# An antibody Fv against a stress-response A/B barrel protein

The target is a bacterial stress-response A/B barrel domain-containing protein.

Target sequence: MLRVDLNQQGVLLMLKHLVFFKFKETTGPADIERLAEGLGKLPEKIELIREFVFGRDIIHSDRSYDFALVSMFDDLEAMRAYQVHPDHQRVVAHVKEICSSVIAVDFEC

Starting Fv, numbered sequentially along each chain: VH: EVQLVESGGGLIQPGGSLRLSCSASEFTISDTRMTWVRQAPGKGLEWVSIIRIDGSTDYADSVKGRFSISRDDSRNTLYLQMNSLRAEDTAVYYCARGAPYRYRGRISFELDIWGQGTMVTVSS VL: QSALTQPPSASGSPGQSVTISCTGTRSDIGRDAYVSWYQQHPGKAPKLIISELNKRASGVPARFSGSKSGNRASLTVSGLQTEDEADYYCSSRAAGRSFRVFGTGTKVTVL

Predicted starting complex, target first:
Amino acid sequence: MLRVDLNQQGVLLMLKHLVFFKFKETTGPADIERLAEGLGKLPEKIELIREFVFGRDIIHSDRSYDFALVSMFDDLEAMRAYQVHPDHQRVVAHVKEICSSVIAVDFEC
Amino acid sequence: EVQLVESGGGLIQPGGSLRLSCSASEFTISDTRMTWVRQAPGKGLEWVSIIRIDGSTDYADSVKGRFSISRDDSRNTLYLQMNSLRAEDTAVYYCARGAPYRYRGRISFELDIWGQGTMVTVSS
Amino acid sequence: QSALTQPPSASGSPGQSVTISCTGTRSDIGRDAYVSWYQQHPGKAPKLIISELNKRASGVPARFSGSKSGNRASLTVSGLQTEDEADYYCSSRAAGRSFRVFGTGTKVTVL
């Protein structure tokens, strides 16, 4: 039997990709604005993206990261194509310059 | 008014070539996705090709290698070059604008403006 | 190219409701989402009615609504009027791809 991952409504599952960012102490407001601008352009350039929401943390607790991205793709193949897309890679290069930590969770829903 | 007008359709023999044009009014085609969709007589809609804002293109498998989508930004005009035409290419050809729709972080691209279509008949 | 399956026809009297289903294969519907709906009157170009986000296009009356259950989506036209007589096509992107798939089409007749 072919394995099919379905939600409780009987539809094929999609892939949720969550990314959390912690900025370096040297990171300033202009760096964060550039990140938001770079991310904001991706949904119009990369048709593989089904959902794309991001923003800064507002709680600032001991366990808080600084910024998060919530995204959704049809499957792992679509997400991997997104990850190697040139526009995404330009954003990744900026993330490497301004972030001290980046963590991710990927799950089917 | 925002409008798309196709032209260049006609009768052509199998193996022939034809170039369709799609002129846009009151919006800039290079700021949007542009799409060709065709409809064979009495049949449904079939996606044919897209050109994106960055100039990248894609084609349906049935036309890949034979059709070429392009645009001339100075004339605000979309083109479809059709080579090696076959009887099954007989259809009304529509150009359409792809516009982003957003809701609660979700994104879709919809064909919100269509031209009137131009008829291409491929027959001996 | 895969197609979304629709009934070939549907009918109703003025003031009644008509519901059109749209069912995809697993490769055509890879997520829990609505589909787009397009209306086409004879001899005219298609017109967007409802987006994949289940939002009516500008100027579309509220009597047009979309719904979904499993890998089936539906368009309901309530308060049916004579001008609603047309062909209706559902559409979605193929799962994991940028290509667009259209349904087989449904002819709605107003009796």
């Amino acid at each position: 039997m072919l394995r099919v991952d379905l939600n409780q409504q009987g539809v094929l599952l999609m892939l949720k990709h969550l990314v959390f960012f912690k900025f370096k102490e040297t990171t300033g407001p202009a760096d964060i604005e550039r990140l938001a601008e770079g991310l904001g352009k991706l949904p119009e350039k990369i048709e593989l993206i089904r959902e794309f929401v991001f923003g800064r943390d507002i709680i600032h607790s001991d366990r808080s990261y600084d910024f998060a991205l919530v995204s959704m793709f049809d499957d792992l193949e679509a997400m991997r194509a997104y990850q190697v897309h040139p526009d995404h890679q330009r954003v990744v290069a900026h993330v490497k310059e301004i972030c001290s930590s980046v963590i991710a969770v990927d799950f089917e829903c | 008014e925002v409008q798309l007008v196709e032209s260049g359709g006609g009768l052509i023999q199998p193996g022939g070539s034809l170039r369709l044009s799609c002129s846009a009014s009151e919006f800039t085609i290079s700021d949007t996705r542009m799409t060709w969709v065709r409809q064979a007589p009495g049949k449904g809609l079939e996606w044919v090709s897209i050109i994106r804002i960055d100039g990248s293109t894609d084609y349906a498998d049935s036309v890949k290698g034979r059709f070429s989508i392009s645009r001339d930004d100075s004339r605000n005009t979309l083109y479809l070059q059709m080579n090696s035409l076959r009887a099954e290419d007989t259809a009304v050809y529509y150009c359409a604008r792809g516009a982003p729709y957003r809701y609660r972080g979700r994104i879709s691209f919809e064909l919100d403006i269509w031209g009137q279509g131009t008829m291409v008949t491929v027959s001996s | 190219q895969s197609a979304l399956t629709q009934p070939p026809s549907a009918s109703g009297s003025p003031g009644q409701s008509v519901t059109i289903s749209c069912t995809g294969t697993r490769s055509d519907i890879g997520r829990d989402a609505y589909v787009s709906w397009y209306q086409q009157h004879p001899g005219k170009a298609p017109k967007l009615i409802i987006s994949e986000l289940n939002k009516r296009a500008s100027g579309v009356p509220a009597r047009f609504s979309g719904s979904k259950s499993g890998n089936r989506a539906s368009l309901t036209v309530s308060g049916l009027q004579t001008e609603d007589e047309a062909d209706y096509y559902c559409s979605s992107r193929a799962a994991g791809r940028s290509f667009r798939v259209f349904g087989t089409g449904t002819k709605v007749t107003v009796l």

All structures and binding effects described here are computed predictions, not laboratory measurements.

## The light-chain loops

The first trial changes VL glycine 30 to tryptophan and VL arginine 93 to serine. Gly30 grazes target Leu12 and Met14, while Arg93 hydrogen-bonds to the target's Glu47 backbone and lies against its Arg50. The pair is predicted to be harmful, and no reliable pose emerges. Serine may be too short to reach that backbone, or tryptophan too bulky for the loop.

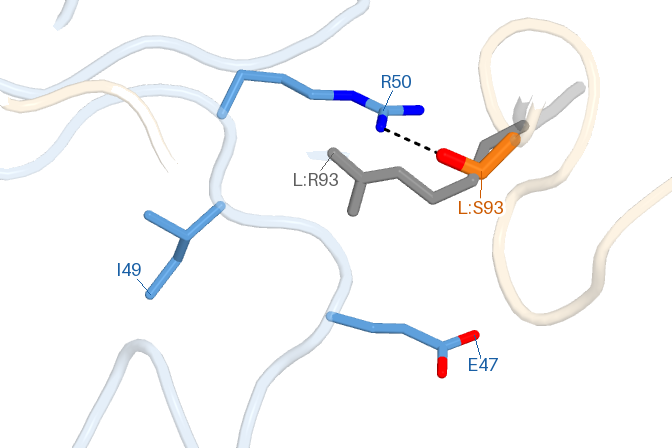
VL arginine 93 to serine near target Glu47, Ile49 and Arg50, with the old side chain gray, the new one orange and the target blue. Each close-up shows one of several predicted models, with close polar atoms joined by dashes; a bond that most other predictions lack is treated as absent in the text.

The second trial changes VH isoleucine 53 to lysine, VL arginine 31 to asparagine and VL tyrosine 34 to phenylalanine. Only Arg31 has a steady contact, resting on target Met14. Together the changes are predicted to destabilize the complex greatly. The Fv finds no dependable placement, and losing one contact does little to explain so large an effect.

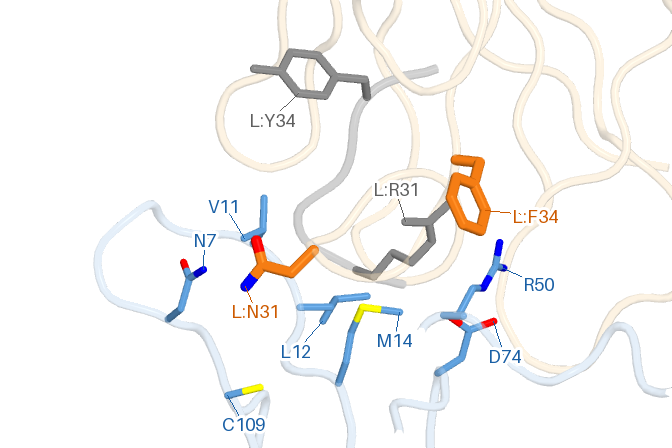
VL arginine 31 to asparagine and tyrosine 34 to phenylalanine, overlaid on the parent pose near target Leu12, Met14 and Arg50.

## CDR-H3 and the target strand

The third trial changes VH arginine 106 to serine, VH isoleucine 107 to leucine, VL glycine 96 to alanine and VL arginine 97 to glutamate. Arg106 rests on target Glu51, and Ile107 covers target Pro43 while pairing its backbone with target Arg50. In VL, the Gly96 backbone bonds to target Asp74, and Arg97 forms a salt bridge with target Glu77. This set is predicted to be very harmful, leaving the pose undefined. Placing a negative charge beside Glu77 is one plausible cause.

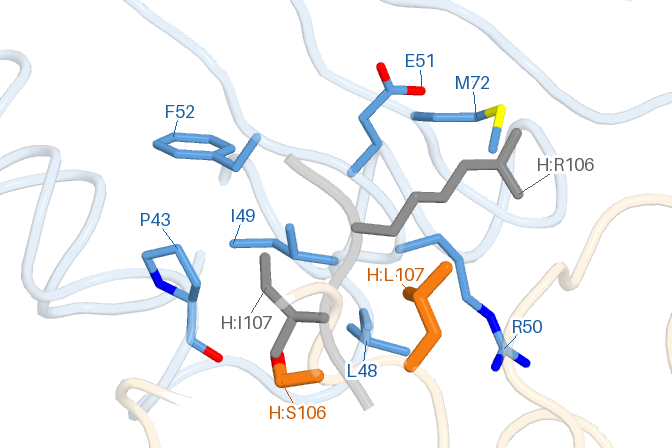
VH isoleucine 107 to leucine and arginine 106 to serine, overlaid on the parent pose by target Pro43, Arg50 and Glu51.

The fourth trial changes the same VH positions, arginine 106 to lysine and isoleucine 107 to valine, along with VL glycine 30 to proline and VL serine 98 to aspartate. Gly30 brushes target Leu12 and Met14, and Ser98 sits against target Glu47. The combination is predicted to destabilize the complex severely, with no trustworthy pose. Aspartate may repel Glu47, and proline may restrict the shape of CDR-L1.

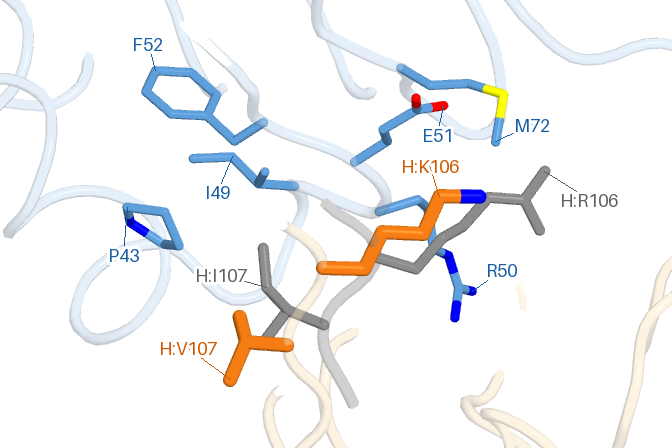
VH isoleucine 107 to valine and arginine 106 to lysine, overlaid on the parent pose by target Pro43, Arg50 and Glu51.

The fifth trial changes VH proline 100 to isoleucine, VH arginine 102 to glutamine, VH arginine 106 to phenylalanine and VL arginine 31 to asparagine. Pro100 skims target Glu44, and the three arginines respectively form a salt bridge with target Glu44, rest on target Glu51 and rest on target Met14. The result is predicted to be helpful and becomes the parent sequence.

The pose shifts. VH Phe106 takes over the packing on Glu51, while VH Ile100 and Gln102 lightly touch target Pro43 and VL Asn31 brushes target Leu12. The Glu44 salt bridge disappears, as does the packing of VH Phe109 on that residue. A flat ring may suit the strand surface better than a flexible arginine, but the contacts do not clearly account for the gain.

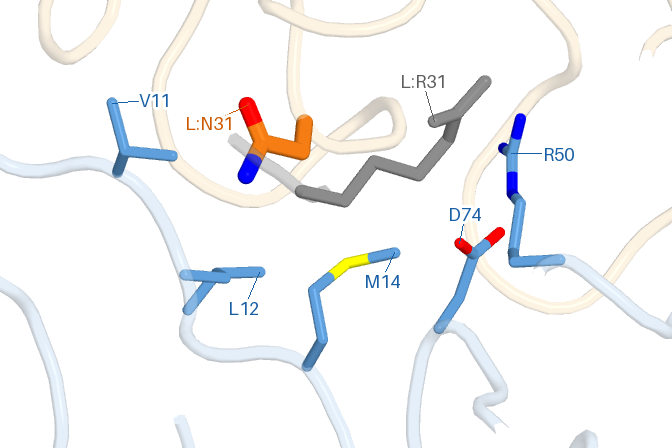
VL arginine 31 to asparagine near target Val11, Leu12 and Met14.

## Around target Glu47 and Asp74

The sixth trial changes VH arginine 33 to serine, VH arginine 52 to tyrosine, VH phenylalanine 106 to tryptophan and VL serine 27 to leucine. Both arginines form salt bridges with target Glu47, and Arg33 also bonds to the target's Glu44 backbone. Phe106 lies on target Glu51, and Ser27 grazes target Leu12. The variant is predicted to be very harmful and has no convincing pose. Removing both positive partners of Glu47 is a likely reason.

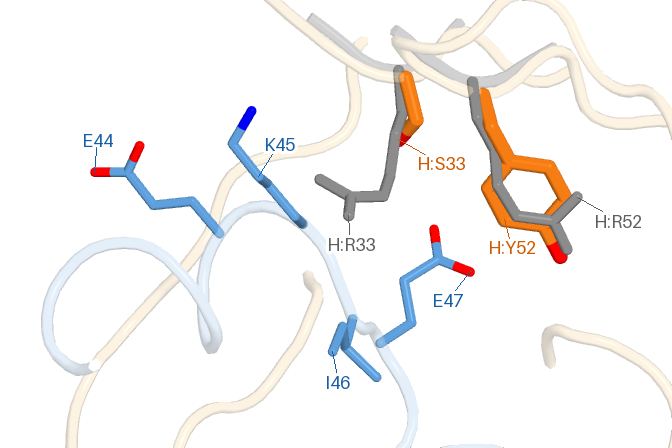
VH arginine 33 to serine and arginine 52 to tyrosine, overlaid on the parent pose near target Glu44 and Glu47.

The seventh trial changes VH arginine 52 to asparagine, VH arginine 104 to lysine, VL arginine 26 to glycine and VL glycine 96 to asparagine. Arg52 pairs with target Glu47. The others make only glancing contacts: Arg104 with target Val53, Arg26 with target Leu12, and Gly96 with the target's Asp74 region and Leu48. These changes are predicted to destabilize the complex.

VL Asn96 gains hydrogen bonds to target Asp74, Asp75 and Glu77, but VH Asn52 scarcely reaches Glu47 and VL Gly26 loses touch. Exposed hydrogen bonds compete with water and may not repay a lost salt bridge.

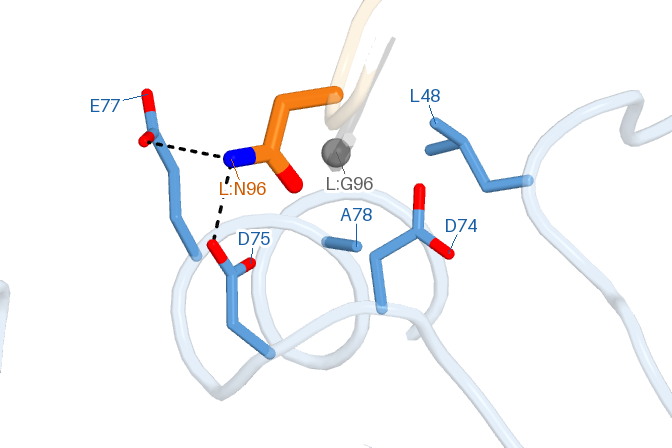
VL glycine 96 to asparagine among target Asp74, Asp75 and Glu77.

The eighth trial changes VH glycine 98 to aspartate, VL tyrosine 34 to phenylalanine and VL glycine 96 to glutamate. Gly98 has no steady contact, Tyr34 now lies against target Met14, Arg50 and Met72, and Gly96 skims the target's Asp74 region. The trio is predicted to stabilize the complex and is carried forward.

VL Phe34 keeps Met14 and Arg50, VH Asp98 makes no steady contact, and VL Glu96 sits near the like-charged target Glu77. As the pose shifts, VH Ile100 settles onto target Pro43 and Glu44, while VH Arg33 loses its backbone hydrogen bond. The added packing may outweigh these costs, though no single change can be credited.

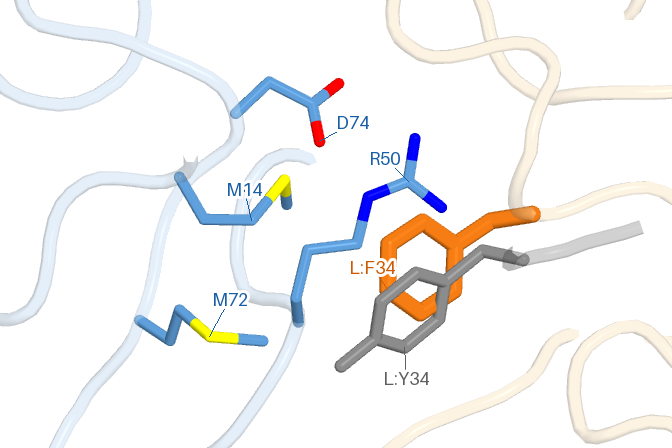
VL tyrosine 34 to phenylalanine beside target Met14, Arg50 and Met72.

## The target surface from Pro43 to Val53

The ninth trial changes VL arginine 26 to glycine, VL asparagine 31 to threonine and VL arginine 93 to methionine. Arg26 brushes target Leu12 and Asp74, Asn31 rests on Leu12, and Arg93 bonds to the backbone of target Glu47 and Ile49. The set is predicted to be highly harmful, and the pose becomes uncertain. Methionine is long like arginine, but its side chain cannot donate those hydrogen bonds, which may be decisive.

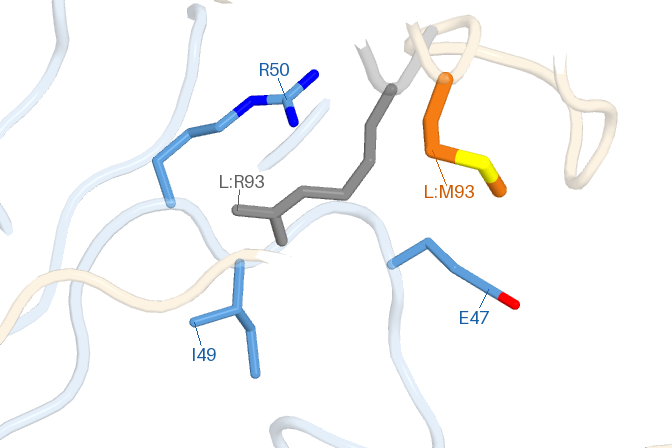
VL arginine 93 to methionine near target Glu47, Ile49 and Arg50.

The tenth trial changes VH arginine 52 to asparagine, VH isoleucine 100 to leucine, VH isoleucine 107 to valine and VL glycine 30 to serine. Arg52 pairs with target Glu47, both isoleucines cover target Pro43, and Gly30 has no steady partner. This variant is predicted to be harmful.

In a shifted pose, VH Val107 preserves the isoleucine's contacts, VL Ser30 bonds to target Arg50 and Asp74, and VL Arg93 trades its bond to target Ile49 for a salt bridge with Glu47. However, VH Asn52 leaves Glu47 and VH Leu100 leaves Pro43. These two losses probably outweigh the gains.

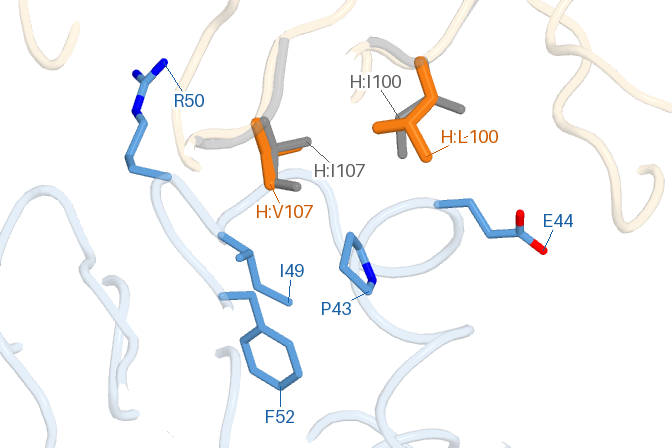
VH isoleucine 107 to valine and isoleucine 100 to leucine around target Pro43, Glu44 and Arg50.

The eleventh trial changes VH glycine 105 to tyrosine, VL arginine 93 to tryptophan, VL glutamate 96 to asparagine and VL serine 98 to arginine. Gly105 pairs its backbone with target Phe52, Arg93 holds the backbone of target Glu47 and Ile49, Glu96 neighbors target Glu77, and Ser98 bonds to Glu47. The changes are predicted to destabilize the complex substantially.

The pose moves, with VH Tyr105 keeping the backbone pairing and adding contact with target Val53, and VL Asn96 bonding to Glu77. VL Trp93 has no steady contact, and VL Arg98 only grazes Glu47. The lost hydrogen bonds around Glu47 seem the likeliest cause.

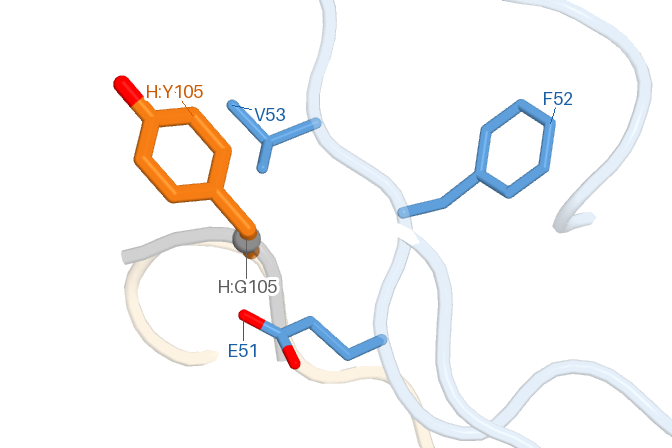
VH glycine 105 to tyrosine beside target Glu51, Phe52 and Val53.

The twelfth trial changes VH isoleucine 53 to lysine and VH leucine 111 to phenylalanine. Ile53 brushes target Glu44, and Leu111 has no steady contact. The pair is predicted to be helpful and enters the parent sequence.

Lys53 packs on Glu44, a natural neighbor for a positive side chain, while Phe111 could act only indirectly. Elsewhere, VH Arg33 regains the Glu44 backbone, VH Asp54 forms a salt bridge with target Lys45, and VH Gln102 bonds to the target's Phe52 backbone. All three changes from the second trial are now present, so their effect appears to depend on the surrounding sequence.

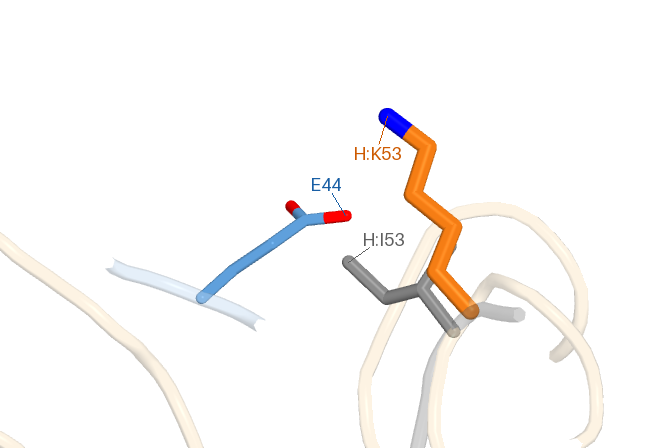
VH isoleucine 53 to lysine next to target Glu44.

The thirteenth trial makes four VH changes: arginine 33 to leucine, arginine 52 to serine, isoleucine 100 to threonine and glycine 105 to tyrosine. The arginines engage target Glu47, Ile100 covers target Pro43 and Glu44, and Gly105 pairs with target Phe52. The variant is predicted to be very harmful, with no settled pose. As in the sixth trial, Glu47 loses both salt-bridge partners, the probable cause.

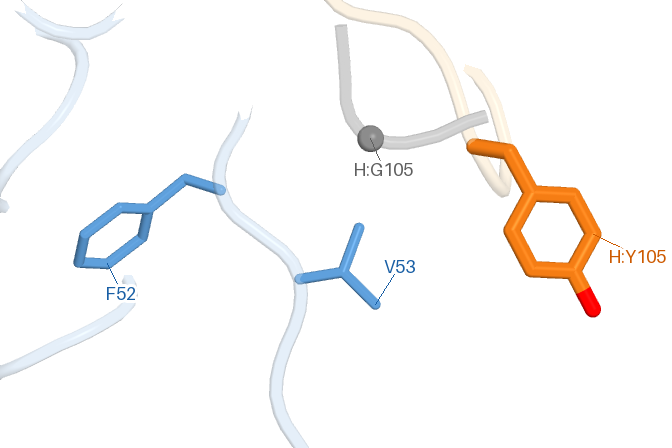
VH glycine 105 to tyrosine, overlaid on the parent pose by target Phe52 and Val53.

The fourteenth trial changes VL arginine 93 to methionine and VL arginine 97 to tyrosine. Arg93 bonds to the backbone of target Glu47 and Ile49, and Arg97 now rests on target Leu48. The pair is predicted to destabilize the complex sharply, and no credible pose results. Every variant lacking Arg93 fares poorly, suggesting that its hydrogen bonds matter more than its closeness to the positive target Arg50, although it is never changed alone.

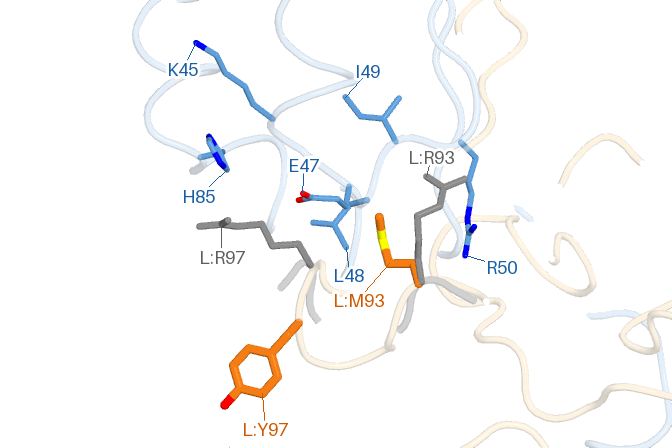
VL arginine 93 to methionine and arginine 97 to tyrosine, overlaid on the parent pose near target Glu47, Leu48 and Arg50.

The fifteenth trial changes VH arginine 33 to tyrosine, VL isoleucine 29 to leucine and VL asparagine 31 to threonine. Arg33 holds target Glu47 and the Glu44 backbone, and Ile29 grazes target Arg50. Asn31 rests on target Leu12 and bonds to the backbone of target Leu13 and Asp74. The combination is predicted to be harmful.

VH Tyr33 keeps the hydrogen bond and packing but cannot form the salt bridge. VL Leu29 still grazes Arg50, and VL Thr31 exchanges Asp74 for target Met14. VH Lys53 gains a salt bridge with Glu44, while VH Ile100 leaves target Pro43. The missing charge at Glu47 may again be the main cost.

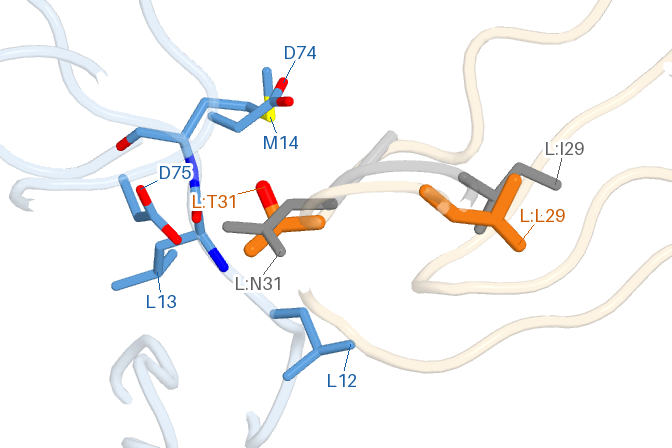
VL asparagine 31 to threonine and isoleucine 29 to leucine near target Leu12, Leu13, Met14 and Asp74.

## The interface as a whole

The best design comes from the twelfth trial and retains the changes of the fifth and eighth. It is predicted to bind far better than the starting Fv, with moderate confidence in the modelled interface.

Final sequence: VH: EVQLVESGGGLIQPGGSLRLSCSASEFTISDTRMTWVRQAPGKGLEWVSIIRKDGSTDYADSVKGRFSISRDDSRNTLYLQMNSLRAEDTAVYYCARDAIYQYRGFISFEFDIWGQGTMVTVSS VL: QSALTQPPSASGSPGQSVTISCTGTRSDIGNDAFVSWYQQHPGKAPKLIISELNKRASGVPARFSGSKSGNRASLTVSGLQTEDEADYYCSSRAAERSFRVFGTGTKVTVL

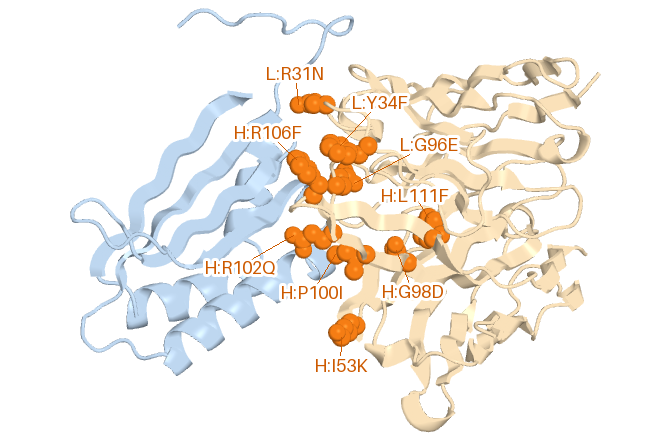
The final complex, with the target pale blue, the Fv pale orange and side chains that differ from the start as orange spheres.

Because the changes come in groups, preferences at single positions remain inferences. The predictions favor arginines at VH 33 and 52 to pair with target Glu47, and at VL 93 to hydrogen-bond to the backbone of target Glu47 and Ile49. Along the target strand, they favor backbone pairing by VH Gly105 and Ile107, phenylalanine at VH 106 against target Glu51 and Met72, and isoleucines at VH 100 and 107 over target Pro43. Around the rim, the favored design places VH Lys53 by target Glu44, VH Asp54 by target Lys45, VL Phe34 on target Arg50 and VL Asn31 by target Leu12. The predictions disfavor replacing any of the three central arginines with a neutral residue, even when the variant gains contacts elsewhere.